# Changes to a minibinder against an Imperialibacter four helix bundle protein

The target is a four helix bundle protein from Imperialibacter: MKHNFEKLNIWQEAVDLAVEVCLEVDNSRNFALKDQLTRSSISVPSNIAEGCERQTPKEFSRFLNISGGSAGEVRTQLIIAKRINQIDESKADSLVDRYRKLSSQIYAFKKKLEV

The starting binder is: MTQEEKIERLEEFAQGLAWVAIRLSKEQNISLETAVEAMLKKLLGEDSELAKASKSAFVDLAQAYVDGDEEAIEEAKEEIDEIIEEFRQ

Computed backbone of the complex, before any changes:
Amino acid sequence: MKHNFEKLNIWQEAVDLAVEVCLEVDNSRNFALKDQLTRSSISVPSNIAEGCERQTPKEFSRFLNISGGSAGEVRTQLIIAKRINQIDESKADSLVDRYRKLSSQIYAFKKKLEV
Amino acid sequence: MTQEEKIERLEEFAQGLAWVAIRLSKEQNISLETAVEAMLKKLLGEDSELAKASKSAFVDLAQAYVDGDEEAIEEAKEEIDEIIEEFRQ
């Protein structure tokens, strides 16, 4: 089962978003926020990939739940980062919107796995 | 951050870290090694012995993904698991 998750739109967007978040917080002096955003953003694609390599749709669905939770966490942290001026407002708004769409896509994909 | 917390992060993020490093390498026009090092530093901290010990294995994993080499992927994952177990003691 090689590279199956690489073809998933949810995984591709999750990786792209993680890179953008990590680059956007590089200049932040708020180390706790930087650490939280870095971890949460990497967790999204990590759990999609892990679930895809599992043997059953039920296990895949469980990892998609974790991934969806991490995406929500990133959205919250981006909103906070914007409000305390640690990230550009326009960039934060764009990333929040993309994570909101990603969360919906993860949920929709998960529903297809659950008979 | 404790050693146990660092280990848990590597266990949770291993595949995602490799793929984010691959994408970062392409977007920033830097080597896989530089991208992996940057991501391990962000995840585990600047002076992490675990990051230093695992860098080569994560570079191998990232390269194996780029090559589409399933055997190399499994070997790199096993190496990462062995390093994690060594540090868990």
């Amino acid at each position: 089962m090689k590279h199956n998750f690489e073809k998933l739109n949810i995984w591709q967007e999750a990786v792209d978003l993680a890179v953008e978040v990590c680059l956007e917080v590089d200049n932040s002096r708020n180390f706790a926020l930087k650490d939280q955003l870095t971890r949460s953003s990497i967790s999204v694609p990590s759990n999609i990939a892990e679930g895809c390599e599992r043997q059953t749709p039920k296990e895949f669905s469980r990892f998609l739940n974790i991934s969806g939770g991490s995406a929500g966490e990133v959205r919250t942290q981006l909103i906070i980062a914007k409000r305390i001026n640690q990230i550009d407002e326009s960039k934060a708004d764009s990333l929040v919107d993309r994570y909101r769409k990603l969360s919906s896509q993860i949920y929709a994909f998960k529903k297809k796995l659950e008979v | 951050m404790t050693q146990e917390e660092k280990i848990e992060r590597l266990e949770e993020f291993a595949q995602g870290l490799a793929w984010v490093a691959i994408r970062l390498s392409k977007e920033q026009n830097i080597s896989l090694e530089t991208a992996v090092e940057a991501m391990l530093k962000k995840l585990l901290g600047e002076d992490s012995e675990l990051a230093k010990a695992s860098k080569s294995a994560f570079v191998d994993l990232a390269q194996a993904y780029v090559d589409g080499d399933e055997e190399a992927i499994e070997e790199a994952k096993e190496e990462i698991d062995e390093i994690i177990e060594e540090f868990r003691q």

All structures and binding effects described here are predicted by computation, not measured in a laboratory.

Step 1. If we give the starting binder, our first reference, leucine in place of Val20 and histidine in place of Arg23, should it improve? Result: No, expect a large decline. In the reference's first helix, Arg23 lies against target Val15 and Val19 and forms a salt bridge with target Asp16, while Val20 grazes the same hydrophobic patch. The variant cannot be placed reliably on the target, so lost charge and crowding are only possible explanations.

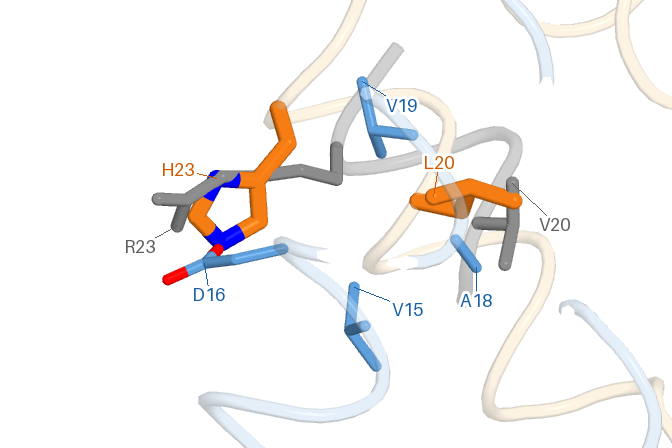
Binder positions 20 and 23 change to leucine and histidine (old side chains gray, new ones orange) near target Val15, Asp16, Ala18 and Val19 (blue). In every panel, a dashed line is a polar contact in that particular model; the text counts only contacts that most of the models share.

Step 2. Does a binder with proline in place of Leu17 and tryptophan in place of Tyr65 retain less affinity than the reference? Result: Yes, far less is predicted, with no dependable binding arrangement. Leu17 only brushes target Ile42 and Ser46, and Tyr65, in the third helix, rests on target His3. Proline may disrupt the first helix, though its effect is not isolated.

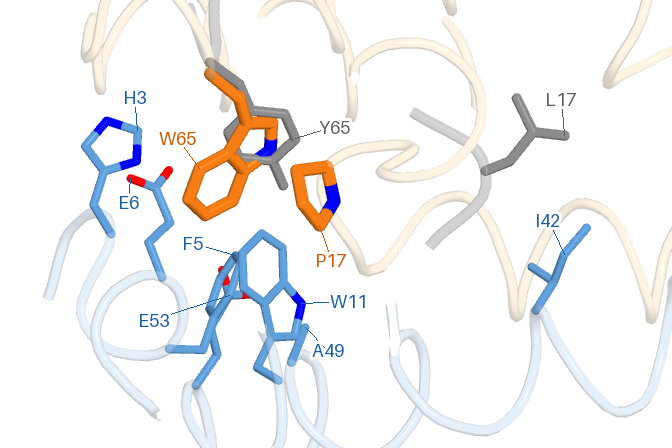
Binder Pro17 and Trp65, overlaid on the reference pose, with target residues including His3, Phe5 and Ile42.

Step 3. Would isoleucine in place of binder Met39 and serine in place of Lys77 improve or spoil binding? Result: They are predicted to spoil it badly. In the reference, Met39 in the second helix meets target Ile42, and Lys77 in the fourth pairs with target Glu53. Either contact could matter, but the variant's placement is too uncertain to tell.

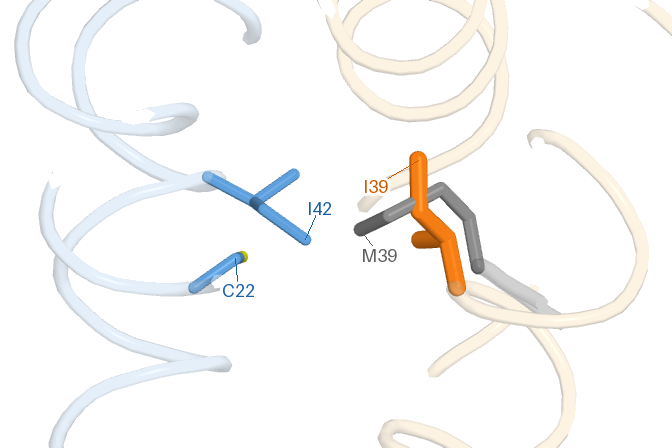
Isoleucine in place of binder Met39, with target Cys22 and Ile42.

Step 4. How would arginine in place of binder Glu27 and alanine in place of Asp60 change the interaction? Result: It is predicted to strengthen greatly, and this variant becomes the reference. Glu27, in the first helix, only grazes target Val19, whereas Arg27 forms a salt bridge with target Glu20. Position 60, in the third helix, makes no lasting contact either way. Reversing the charge beside an acidic target residue is the likelier cause, although neither change is tested alone.

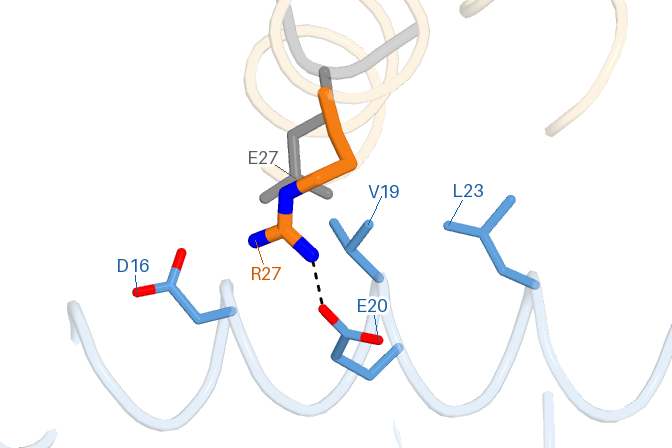
Arginine in place of binder Glu27, with target Asp16, Val19, Glu20 and Leu23.

Step 5. If we introduce isoleucine in place of both Trp19 and Val20, should the binder improve? Result: No, expect a steep decline. Binder Trp19 covers target Phe5, Glu6 and Trp11, while Ile19 reaches Trp11 and Val15. Position 20 shifts from target Val19 to Ala18 and Ile42. These new contacts apparently cannot replace those of a broad aromatic ring.

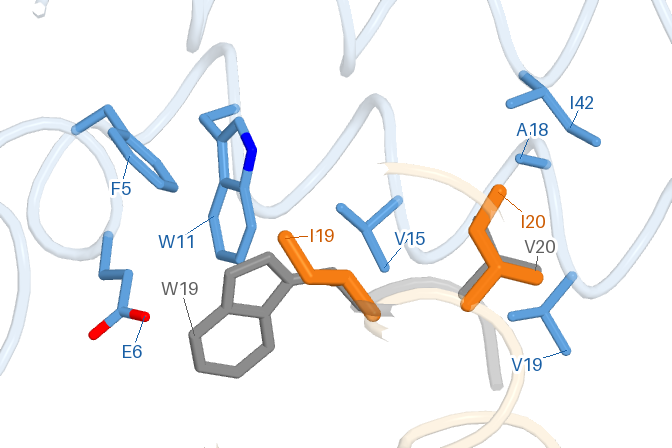
Isoleucines at binder positions 19 and 20, with target residues including Phe5, Trp11, Ala18 and Ile42.

Step 6. Does a binder with phenylalanine in place of Leu24 and tyrosine in place of Glu70 retain less affinity? Result: Yes, it is predicted to retain less. Phe24 sits against target Leu23 just as leucine does. In the fourth helix, Tyr70 trades a faint contact with target Met1 for packing against His3. The contacts do not explain the decline.

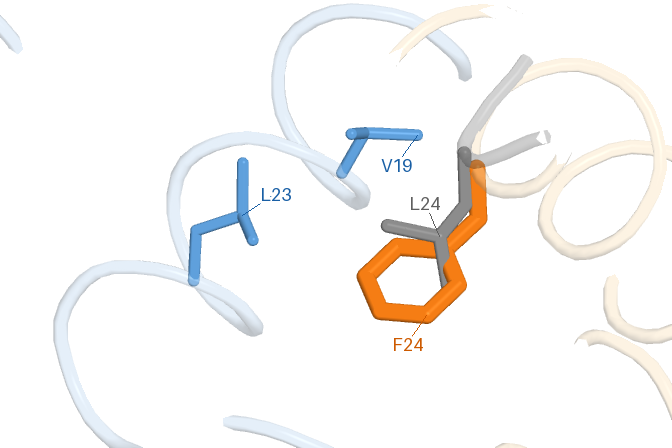
Phenylalanine in place of binder Leu24, with target Val19 and Leu23.

Step 7. Would alanine in place of binder Gly16 and leucine in place of Lys55 improve or spoil binding? Result: They are predicted to improve it, and both are kept. Gly16 makes a backbone hydrogen bond to target Ser46, whereas Ala16 packs against that serine and binder Glu12 supplies a backbone bond. Target Phe5 passes from binder Trp19 to Gln15, and binder Leu24 gains target Val19. Position 55, in the third helix, has no steady target contact. Alanine may fill a small gap and steady its helix, but Leu55 could contribute indirectly.

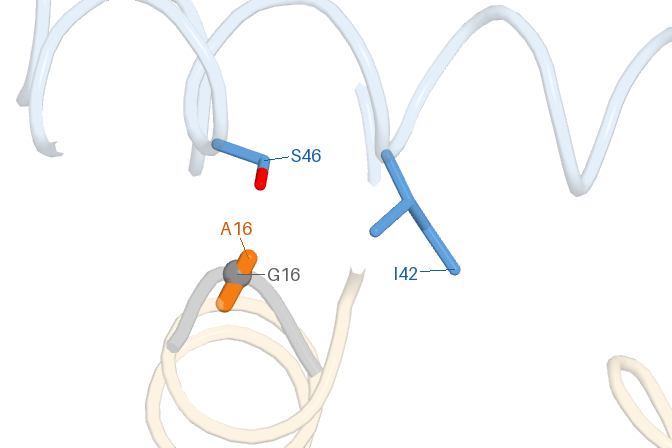
Alanine in place of binder Gly16, with target Ile42 and Ser46.

Step 8. How would tryptophan in place of binder Phe13 change the interaction? Result: It is expected to weaken it. Both rings extend from the first helix onto target Arg39, Ile42 and Ser43, but tryptophan loses Ser46. Binder Arg27 also ends up near target Lys91, another positive charge. The larger ring may nudge the binder into a poorer fit.

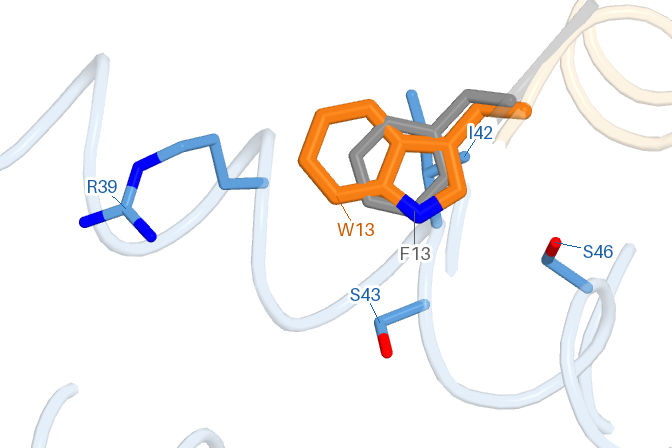
Tryptophan in place of binder Phe13, with target Arg39, Ile42, Ser43 and Ser46.

Step 9. If we introduce valine in place of Arg23 and lysine in place of Arg27, should the binder improve? Result: No, expect a large decline. Val23 touches target Val15 and Val19, and Lys27 touches Val19, but the salt bridges to target Asp16 and Glu20 disappear. Binder Met39 also leaves target Cys22. Lysine keeps the charge without the bridge, suggesting that arginine's reach or shape matters.

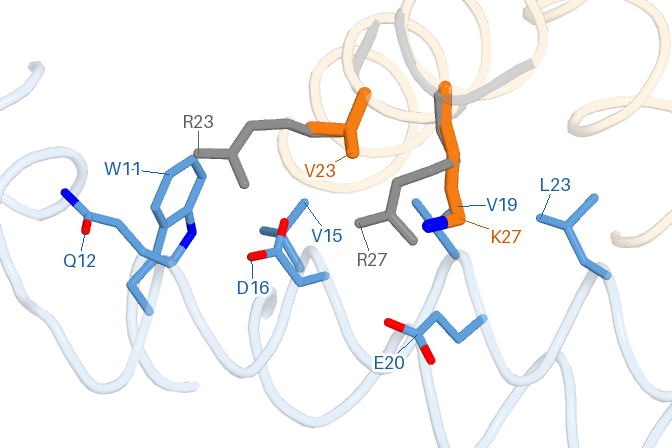
Valine and lysine at binder positions 23 and 27, with target residues including Asp16, Val19 and Glu20.

Step 10. Does a binder with arginine in place of Gln15 and histidine in place of Arg23 retain less affinity? Result: Yes, its predicted affinity is much lower. Position 15 leaves target Phe5 for salt bridges with Glu50 and Glu53. His23 stays on target Val15 but offers Asp16 a hydrogen bond instead of a salt bridge, and packing shifts elsewhere. The new charge pairs seemingly fail to offset what is lost.

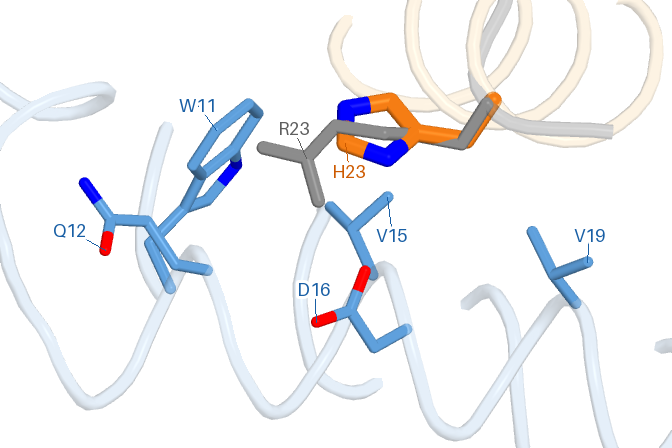
Histidine in place of binder Arg23, with target residues including Val15 and Asp16.

Step 11. Would asparagine in place of binder Phe13 and isoleucine in place of Trp19 improve or spoil binding? Result: They are predicted to spoil it severely. Asn13 gives up target Arg39 and Ser43, keeps Ile42 and hydrogen-bonds to Ser46. Ile19 holds target Trp11 but loses Glu6. Both side chains cover less surface, and this step alone cannot separate their effects.

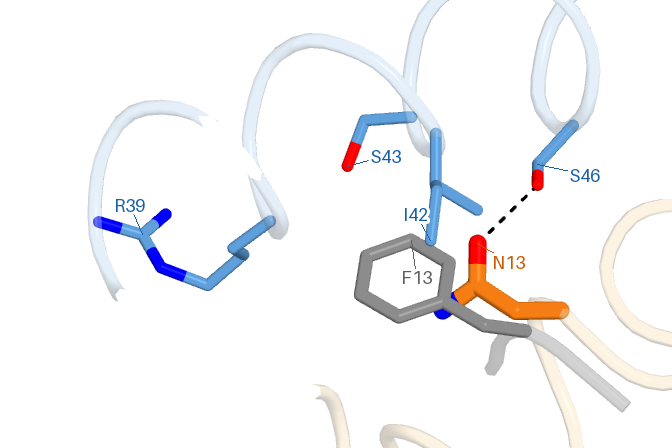
Asparagine in place of binder Phe13, with target Arg39, Ile42, Ser43 and Ser46.

Step 12. How would asparagine in place of binder Phe13, on its own, change the interaction? Result: It is predicted to strengthen it, and the change joins the reference. Asn13 again touches target Ile42 and hydrogen-bonds to Ser46, while binder Ala16 gains target Pro45. A compact amide appears to suit this partly polar patch better than either aromatic ring. Since step 11 differs only by isoleucine in place of Trp19, that change accounts for its decline.

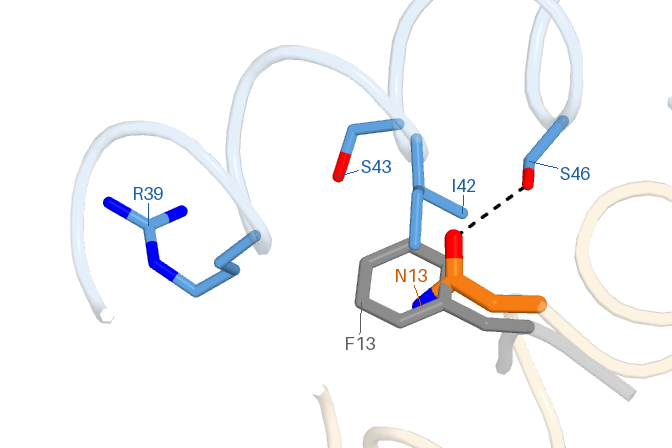
Asparagine in place of binder Phe13, beside target Arg39, Ile42, Ser43 and Ser46.

Step 13. If we introduce aspartate in place of Ala16 and glutamine in place of Leu24, should the binder improve? Result: No, expect a sharp decline, with no trustworthy model of the complex. Ala16 fits against target Pro45 and Ser46, and Leu24 against target Leu23. Burying a charge at the first site or putting a polar group at the second could be costly.

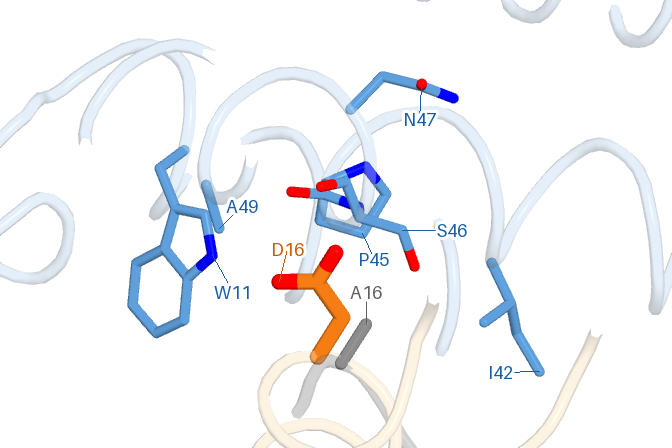
Aspartate in place of binder Ala16, overlaid on the reference pose, with target residues including Pro45 and Ser46.

Step 14. Does a binder with tyrosine in place of Arg23 retain less affinity? Result: Yes, far less is predicted, and its position on the target becomes uncertain. Arginine lays its chain on target Val15 and pairs its charge with Asp16, a combination that a rigid, neutral ring presumably cannot reproduce. Here the loss belongs to position 23 alone.

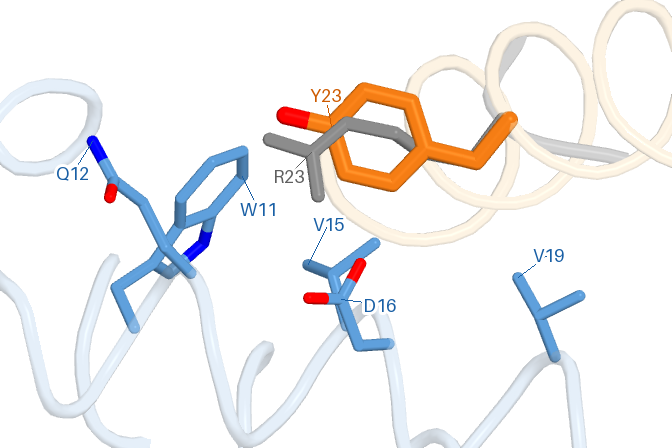
Tyrosine in place of binder Arg23, with target residues including Val15 and Asp16.

Step 15. Would isoleucine in place of binder Arg23 and alanine in place of Lys42 improve or spoil binding? Result: They are expected to spoil it badly. Position 23 trades target Val15 and Asp16 for Val19. Position 42, in the second helix, trades target Cys22 and Asp26 for Thr38. Both target aspartates lose their salt bridges, a plausible reason for the drop.

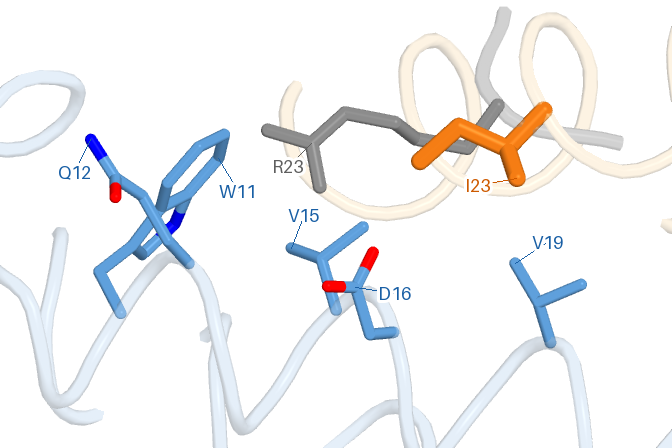
Isoleucine in place of binder Arg23, with target residues including Val15, Asp16 and Val19.

Step 16. How would lysine in place of binder Arg9 and asparagine in place of Arg23 change the interaction? Result: It is predicted to weaken greatly. Arg9, early in the first helix, bridges to target Asp35 and leans on target Arg39 despite their like charges, while Lys9 merely skims Arg39. Asn23 hardly reaches target Val15, Asp16 or Val19. Both replacements may be too short, and asparagine also lacks the charge.

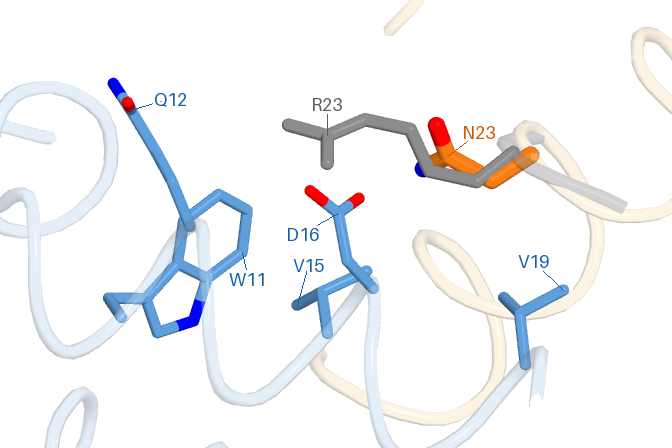
Asparagine in place of binder Arg23, with target residues including Val15, Asp16 and Val19.

Step 17. If we introduce arginine in place of Glu12 and asparagine in place of Arg27, should the binder improve? Result: No, expect a large decline. Position 12 stays marginal, brushing target Ser46 and now Asn47. Asn27 loses the salt bridge to target Glu20 and most of the contact with Leu23, which seems the likelier cause. Binder Met39 also slips off target Cys22.

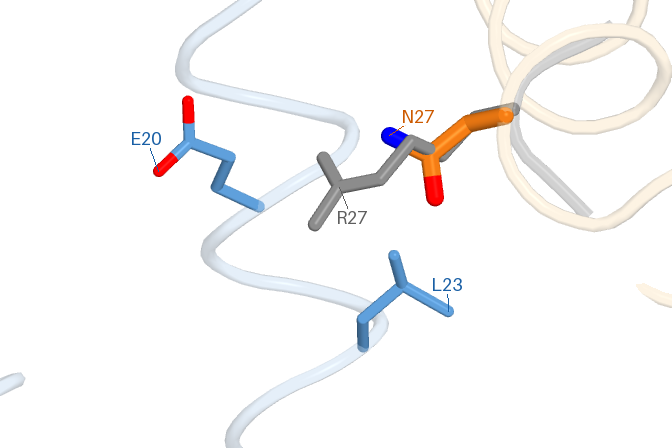
Asparagine in place of binder Arg27, with target Glu20 and Leu23.

Step 18. Does a binder with lysine in place of Arg9 and phenylalanine in place of Arg23 retain less affinity? Result: Yes, much less is expected. The replaced arginines pair with target Asp35 and Asp16, respectively, and phenylalanine cannot form such a pair. No reliable complex emerges, so the new contacts are unknown.

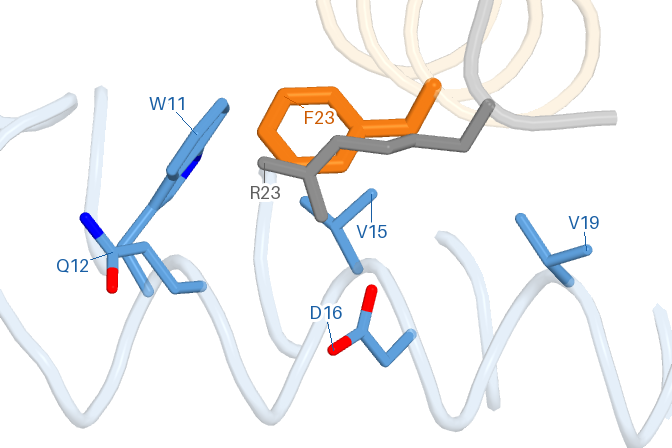
Phenylalanine in place of binder Arg23, with target residues including Val15 and Asp16.

Step 19. Would valine in place of binder Gln15 and lysine in place of Ala16 improve or spoil binding? Result: They are predicted to spoil it severely, leaving no convincing placement. Gln15 rests on target Phe5, and Ala16 on target Pro45 and Ser46. Lysine may be too long for this close approach, and valine is less favorable in a helix, so either could be responsible.

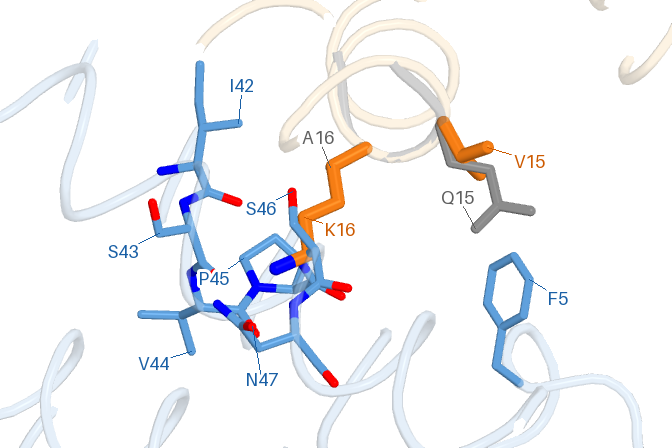
Binder Val15 and Lys16, overlaid on the reference pose, with target residues including Phe5, Pro45 and Ser46.

The best design overall is the reference from step 12, predicted to bind far better than the start. It carries the new residues Asn13, Ala16, Arg27, Leu55 and Ala60: MTQEEKIERLEENAQALAWVAIRLSKRQNISLETAVEAMLKKLLGEDSELAKASLSAFVALAQAYVDGDEEAIEEAKEEIDEIIEEFRQ

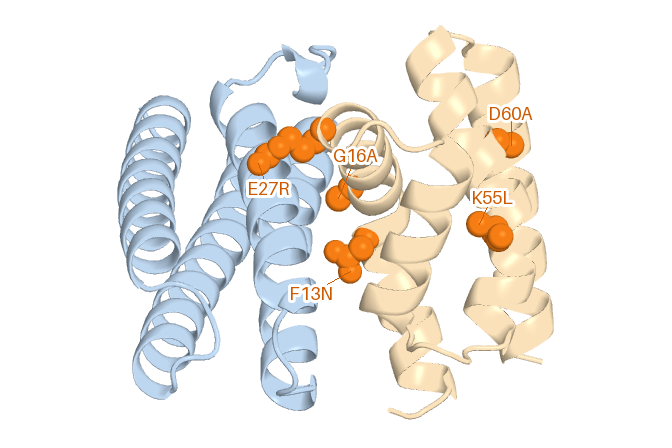
The final complex, with the target pale blue, the binder pale orange and side chains that differ from the start as orange spheres.

The predictions favor a binder whose first helix carries most of the interface and offers long, positive side chains to the target's acidic residues. Binder Arg23 pairs with target Asp16, Arg27 with Glu20 and Arg9 with Asp35, while Lys42 reaches Asp26 from the second helix. The evidence is firmest for Arg23: every variant lacking it fares far worse, including one with no other change.

Along the same helix, the predictions favor a broad tryptophan at position 19 against target Glu6 and Trp11, a compact hydrogen-bonding asparagine at 13 facing target Ser46, and a small alanine at 16 beside target Pro45 and Ser46. Binder Val20, Leu24 and Met39 supply hydrophobic packing over target Val19, Leu23, Cys22 and Ile42, although their separate contributions are untested. The predictions argue against replacing the interface arginines, shrinking Trp19 to isoleucine or placing a bulky ring at 13. On the evidence of paired changes only, they also disfavor a charged side chain at 16 and a proline within the first helix.